# Side-chain changes in a minibinder against a grass rhodanese domain

The target is a rhodanese domain-containing protein from Poaceae, possibly one domain of a longer chain: MGSLRGGGSGVQEAAAEREARSVDAEEACALLSAGRHRYLDVRMWEDFDKGHVAGARNVPYYLSVTPRAREKNPHFVDQVAALYATHDPIIVGCRSGVRSKLATADLVAAGFKNVRNLEGGYLSLLRAANQEPPET

The starting design is a 75-residue minibinder: QPYPLRVRRLRSPDPARELYLLELPSGQVIPSSAARPGDPEARAALRRDLRRILSPADAEAAVREAFRQIRELAQ

Computed backbone of the complex, before any changes:
Amino acid sequence: MGSLRGGGSGVQEAAAEREARSVDAEEACALLSAGRHRYLDVRMWEDFDKGHVAGARNVPYYLSVTPRAREKNPHFVDQVAALYATHDPIIVGCRSGVRSKLATADLVAAGFKNVRNLEGGYLSLLRAANQEPPET
Amino acid sequence: QPYPLRVRRLRSPDPARELYLLELPSGQVIPSSAARPGDPEARAALRRDLRRILSPADAEAAVREAFRQIRELAQ
């Protein structure tokens, strides 16, 4: 049944593909705990410094943000490619998942084959961890 | 004692400049774009970026070590 209700079919497939390249905090924790996945933090350096996933690397997607402009990192893909091979399993996260969705799309366009966006971002990992007291 | 960072040279799309990547022990990655080893504008820009996240003393130590490694990579 090759139904051609399908003007939206290409749009639906693209959206499903973007969703299929995402994980939630529970899945991300499981993958990271298994030791095969790496965490790529695309927040600004200052936010990374305040707290981050252990062992994460930080390559900012934006170098600076003002009320009127955001300065993209013009070498984002090249920096990530210097750190990882195209098939390395990477979970990409920012604060809430919005910026890292853009970063994930850029990496996919550049040929990365095993990258996934963390829906809910670092905040979602903190919420999941607070069900288990991580400190003191 | 040298600041514990690692510098890599990257392929630069600008033939007039060399592009480098600094990996800090924290996992933070900072770029540096230099016209030559010892480029004072690149040094100043790197110091400004490092001061966003490091103390004055650590930022100076990191700049010093980064440019030591850049000179080695340029040989």

The site on the target comprises Trp45, Glu46, Phe48, Asp49, Asp78, Gln79, Ala82 and Leu83 in helices; Arg57, Asn58, Val59 and Leu63 in strands; and Met44, His52, Ala56, Pro60 and His75 in loops. The binder's third strand makes backbone hydrogen bonds with target Asn58, and both that strand and the binder's first helix lie against target Trp45. All structures and binding effects described here come from computation, and none has been measured.

Each design is made from the best design so far and compared with it. Mutated residues always belong to the binder.

## Design 1: Leu19 to His and Val29 to Trp

Leu19, in the second strand, touches target His75. Val29, in the third, hydrogen-bonds through its backbone to target Trp45 and Asn58 and rests against Asn58 and Val59. Predicted affinity decreases sharply, and no reliable binding arrangement emerges. A bulky indole may disrupt the strand pairing, although the two mutations cannot be separated here.

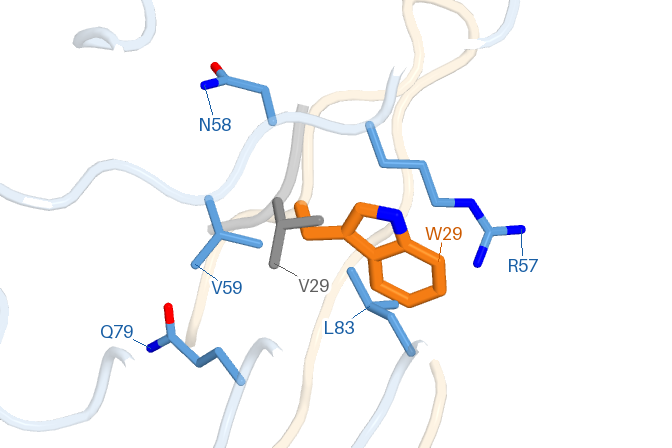
Val29 to Trp near target Arg57, Asn58, Val59, Gln79 and Leu83, with the old side chain gray, the new one orange and target residues blue. The close-ups each come from a single predicted structure, whose polar contacts are dashed; only those that persist from model to model count as bonds in the text.

## Design 2: Pro13 to Ile and Leu19 to Phe

Loop residue Pro13 and strand residue Leu19 both contact target His75. This design is predicted to bind far worse, and its position on the target is uncertain. Losing proline's rigidity or crowding His75 with an aromatic ring could each be responsible.

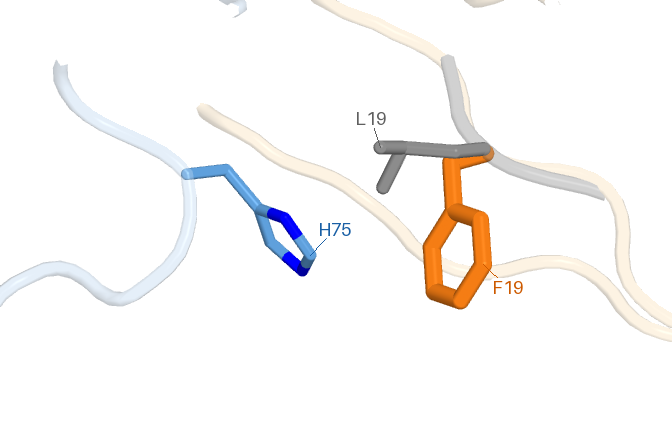
Leu19 to Phe beside target His75, with the variant laid onto the earlier design's pose.

## Design 3: Ser26 to Asn

Ser26, in the loop before the third strand, only grazes target Phe48, His52 and Ala56. The mutation brings a large decrease in predicted affinity, with no dependable model of the complex. Such light contacts do not explain the loss; perhaps the turn needs a small residue.

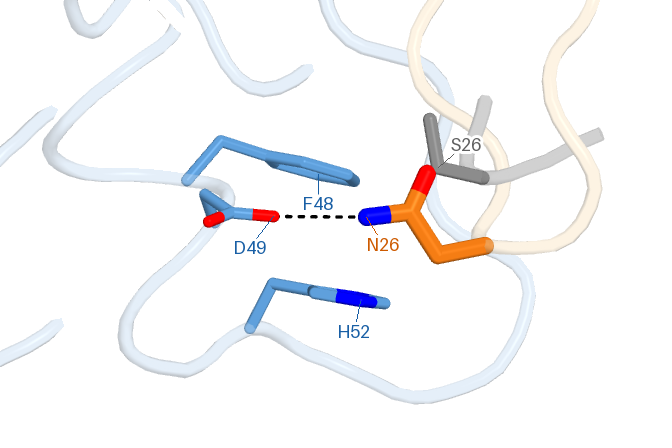
Ser26 to Asn near target Phe48, Asp49 and His52.

## Design 4: Ile53 to Val

Ile53, in the first helix, lies against target Trp45 and Glu46. With valine, the design is predicted to bind much worse. The binder adopts a different pose, in which Val53 has no consistent contact with the target. Removing one carbon is a small change, and the local contacts do not account for so large a response.

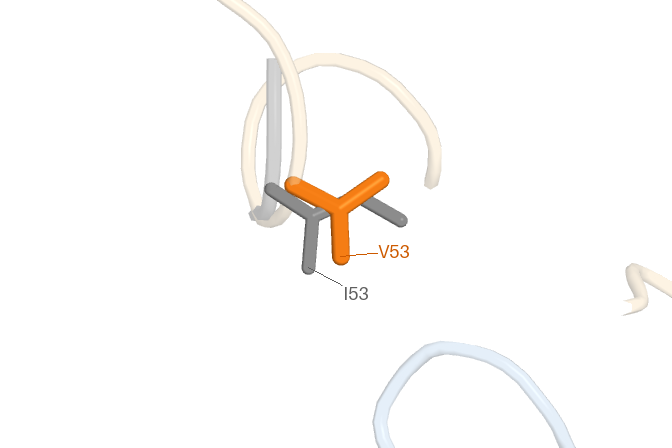
Ile53 to Val, with the old binder laid onto the new pose and no target residue close enough to draw.

## Design 5: Ile53 to Lys

The same isoleucine, touching target Trp45 and Glu46, becomes long and positively charged. Predicted affinity decreases steeply, and the binder cannot be placed with confidence. Lysine could in principle pair with Glu46, but a compact nonpolar group probably suits the neighboring indole better.

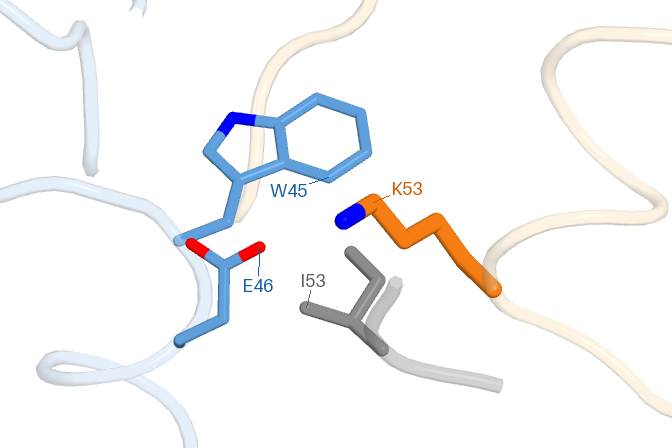
Ile53 to Lys beside target Trp45 and Glu46.

## Design 6: Leu10 to Ile

Leu10 sits in a loop and contacts target Gln79. Predicted affinity increases, making this the best design so far. Ile10 keeps the Gln79 contact and also reaches Asp78 and Ala82. Branching nearer the backbone seems to spread the same nonpolar bulk more effectively over this target helix.

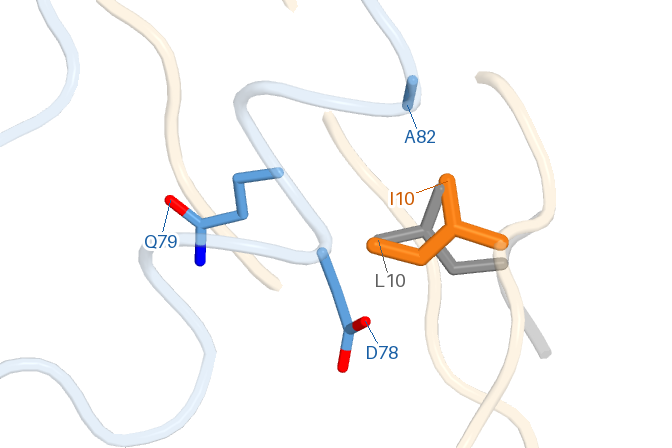
Leu10 to Ile against target Asp78, Gln79 and Ala82.

## Design 7: Arg8 to Ser and Pro13 to Glu

Arg8, in the first strand, lies near the like charge of target Arg57 and now hydrogen-bonds to the backbone of target Ala82. Pro13 touches target His75. The double mutant is predicted to bind far worse. The pose shifts, and neither new residue holds a steady contact. Any relief of charge repulsion is apparently outweighed, though the loss cannot be assigned to either mutation alone.

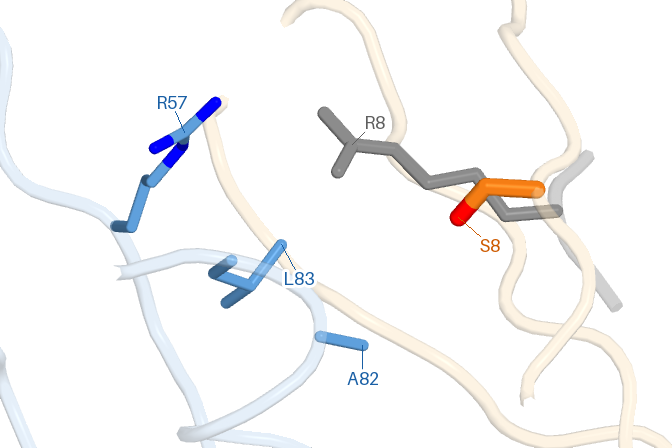
Arg8 to Ser near target Arg57, Ala82 and Leu83.

## Design 8: Leu5 to Val and Ser32 to Ala

Neither Leu5, in a loop, nor Ser32, in the third strand, has a persistent contact with the target. Together the mutations increase predicted affinity, and both are carried forward with Ile10. The new residues also lack steady target contacts, so the interface offers no explanation. An effect on the binder's own fold is possible, from either or both.

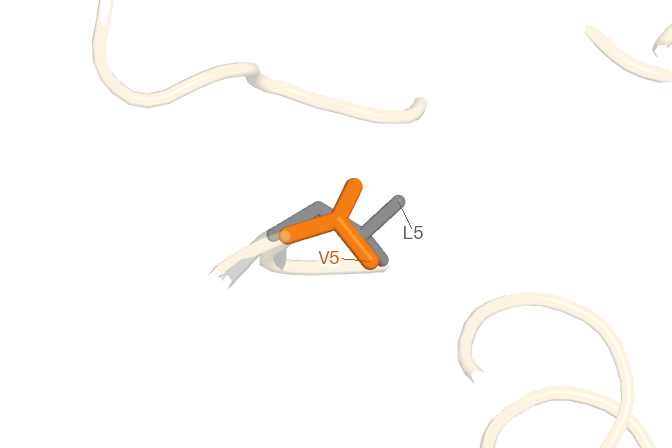
Leu5 to Val, with no target residue close enough to draw.

## Design 9: Val29 to Phe

Val29 makes backbone hydrogen bonds to target Trp45 and Asn58 and fits against Asn58 and Val59. Phenylalanine causes a large decrease in predicted affinity and leaves the binding mode unresolved. The ring probably needs more room than the paired strands allow.

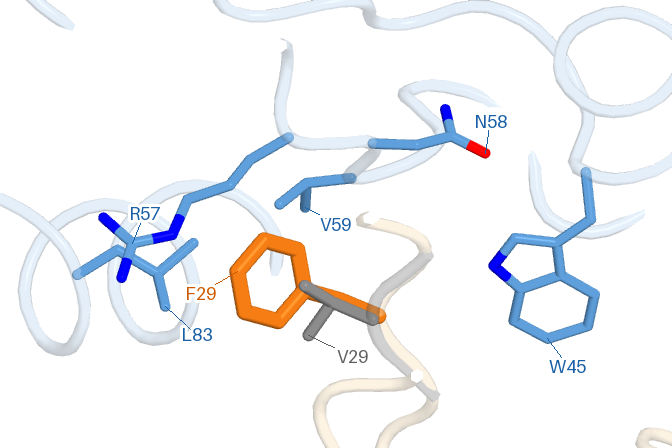
Val29 to Phe, laid onto the earlier design's pose, among target Trp45, Arg57, Asn58, Val59 and Leu83.

## Design 10: Arg8 to Leu

Arg8, close to target Arg57 and bonded to the backbone of target Ala82, is now changed alone. The design is predicted to bind much worse. Leu8 merely brushes target Ala82 and Leu83. Like serine, leucine cannot reproduce arginine's long-reaching hydrogen bond, which appears to be worth more than removing the nearby like charge.

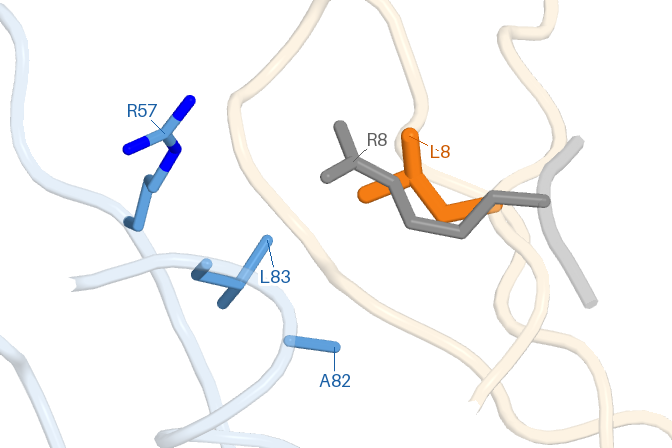
Arg8 to Leu near target Arg57, Ala82 and Leu83.

## Design 11: Ile53 to Val

Ile53 still touches target Trp45 and Glu46, and valine now replaces it in a binder carrying Val5, Ile10 and Ala32. Predicted affinity is essentially unchanged, and isoleucine is retained. Val53 keeps the Trp45 contact but not the one with Glu46. The contrast with design 4 suggests that valine can serve when the rest of the binder holds the pose.

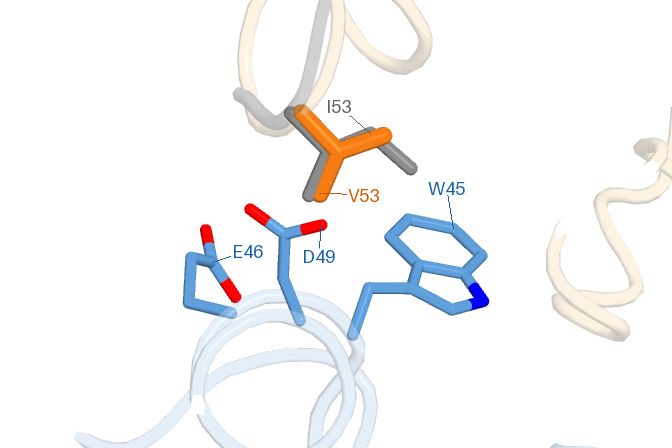
Ile53 to Val near target Trp45, Glu46 and Asp49.

## Design 12: Val29 to Trp

Val29, bonded to target Trp45 and Asn58 and nestled against Asn58 and Val59, becomes tryptophan with no accompanying mutation. Predicted affinity decreases drastically, and no credible complex results. Tryptophan is thus sufficient for a loss like that of design 1. Both aromatic replacements point to a tight space that suits a small, strand-favoring side chain.

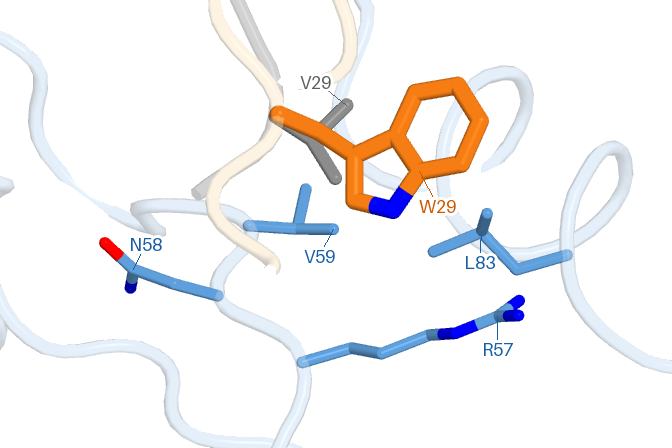
Val29 to Trp near target Arg57, Asn58, Val59 and Leu83.

## Design 13: Pro31 to Ser

Pro31, in the third strand, rests against target Trp45 and Gln79 in the best design so far. The serine variant is predicted to bind better and is carried forward. Ser31 gives up the Trp45 contact but hydrogen-bonds to Gln79. Elsewhere, binder Val29 gains a contact with Gln79, while binder Ile53 loses its contact with target Glu46. A small hydroxyl group plausibly complements the glutamine amide, and removing proline may let the strand settle.

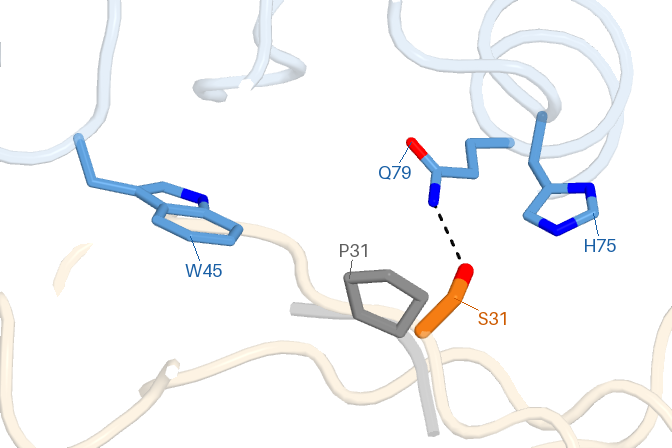
Pro31 to Ser among target Trp45, His75 and Gln79.

## Design 14: Glu23 to Lys

Glu23, in the second strand, forms a salt bridge with target Arg57. Reversing its charge greatly decreases predicted affinity. The binder takes up another pose, where Lys23 finds no lasting target contact. Replacing attraction with repulsion probably disfavors the original arrangement.

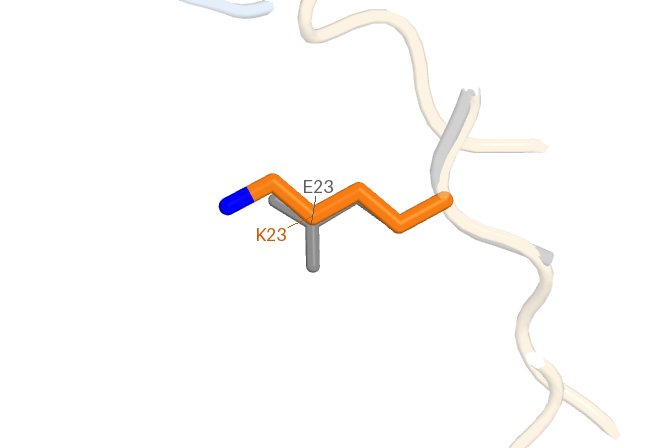
Glu23 to Lys, with the old binder laid onto the new pose and no target residue close enough to draw.

## Design 15: Arg8 to Leu

In the binder carrying Ser31, Arg8 still hydrogen-bonds to the backbone of target Ala82. With leucine, this design is predicted to bind far worse. Leu8 only skims target Ala82 and Leu83, and binder Pro13 loses its contact with target His75. As in design 10, the missing hydrogen bond is the likely cause, and it may also help hold the adjoining loop against the target.

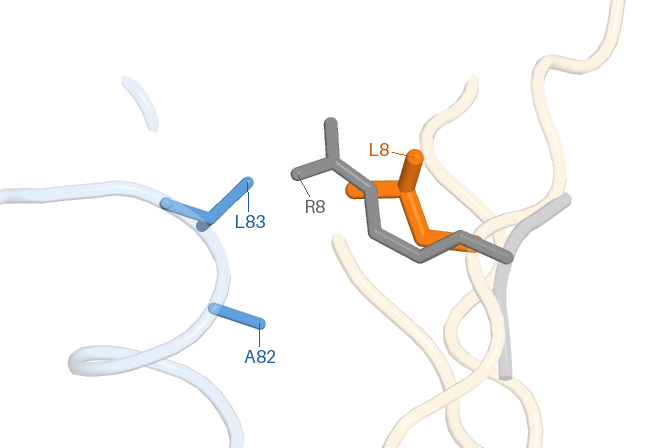
Arg8 to Leu beside target Ala82 and Leu83.

## Design 16: Glu23 to Arg and Ile30 to Gln

Glu23 pairs with target Arg57, while Ile30, in the third strand, lies against target Trp45. The combination produces a steep decrease in predicted affinity, and the docking is uncertain. Charge reversal at position 23 could suffice, judging from design 14, so the cost of a polar residue at position 30 remains unknown.

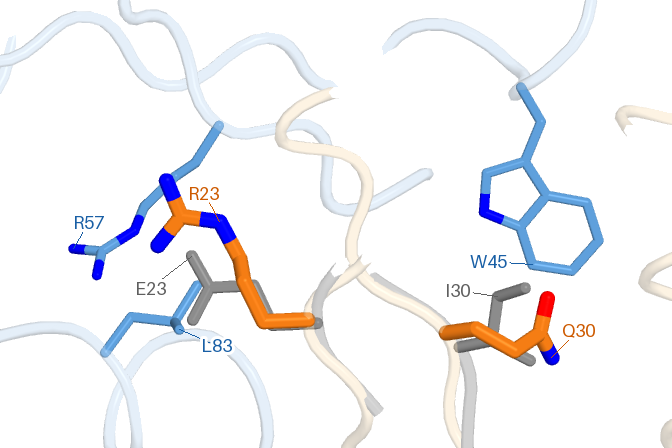
Glu23 to Arg and Ile30 to Gln, laid onto the earlier design's pose, near target Trp45, Arg57 and Leu83.

## Design 17: Arg52 to Thr

Arg52, in the first helix, lies along target Trp45 and Glu46, forms a salt bridge with Glu46 and hydrogen-bonds to the backbone of target Leu63. Predicted affinity decreases. Thr52 makes only glancing contact with Trp45 and Glu46, apparently lacking the length and charge to replace arginine.

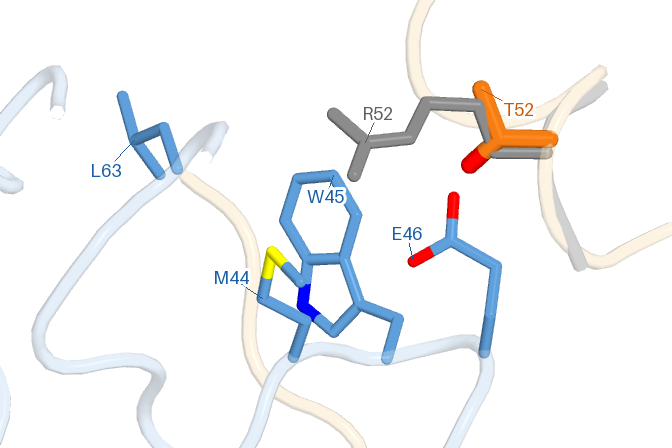
Arg52 to Thr near target Met44, Trp45, Glu46 and Leu63.

## Design 18: Asp49 to Gln

The binder's Asp49, also in the first helix, touches target Trp45. This design is predicted to bind about equally well, and aspartate stays. Gln49 maintains the Trp45 contact, suggesting that the position supplies surface against the indole and that its charge matters little.

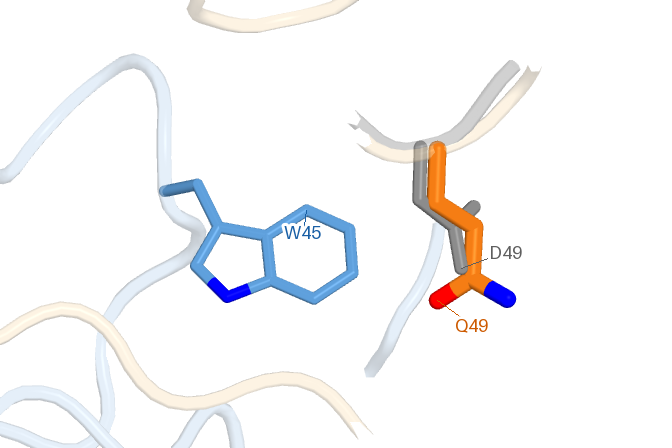
Binder Asp49 to Gln beside target Trp45.

## Design 19: Arg52 to Ser

Arg52, which engages target Trp45, Glu46 and the Leu63 backbone, is shortened to serine. The result is predicted to bind worse. Ser52 hydrogen-bonds to Glu46, but the salt bridge and the contacts with Trp45 and Leu63 are gone. As with threonine, a short polar group seems unable to do arginine's several jobs.

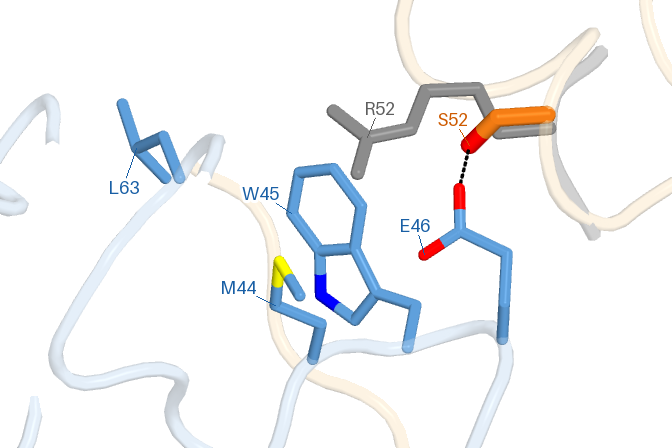
Arg52 to Ser near target Met44, Trp45, Glu46 and Leu63.

## The overall best design

Design 13 is the best overall, combining Leu5 to Val, Leu10 to Ile, Pro31 to Ser and Ser32 to Ala. It is predicted to bind far better than the starting design, and its interface is modelled with confidence.

Its sequence is: QPYPVRVRRIRSPDPARELYLLELPSGQVISASAARPGDPEARAALRRDLRRILSPADAEAAVREAFRQIRELAQ

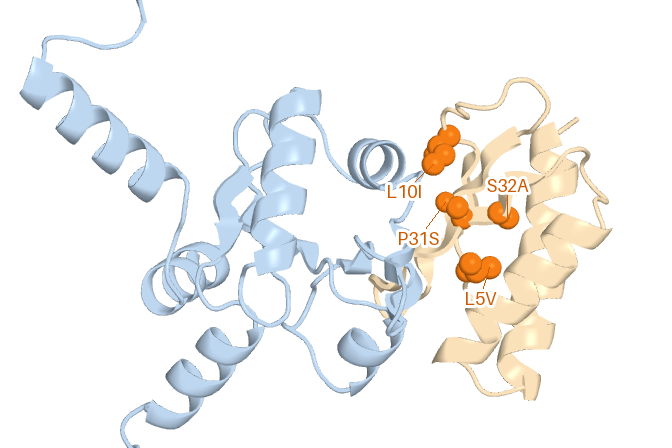
The final complex, with the target pale blue, the binder pale orange and side chains that differ from the start shown as orange spheres.

## What the predictions favor for this target

The predictions favor a binder strand that pairs with target Asn58 through the backbones of Gly27 and Val29, with a compact side chain at position 29. Target Trp45 is surrounded by binder Gln28, Ile30, Asp49, Arg52 and Ile53. Position 49 accepts glutamine. Position 53 suits a branched nonpolar residue, with isoleucine more dependable than valine.

The favored charged residues are Glu23 opposite target Arg57, Arg52 reaching target Glu46 and the Leu63 backbone, and Arg8 bonding to the backbone of target Ala82. Around target Gln79, isoleucine is preferred at position 10 for broader contact and serine at position 31 for a hydrogen bond, with binder Leu21 alongside. Binder Pro13 and Leu19 cover target His75, though neither is tested alone. Val5 and Ala32 are favored as a pair, for reasons the contacts do not reveal.

The predictions argue against aromatic bulk at position 29, positive charge at 23, lysine at 53, asparagine at 26, and shorter, uncharged replacements for the arginines at 8 and 52.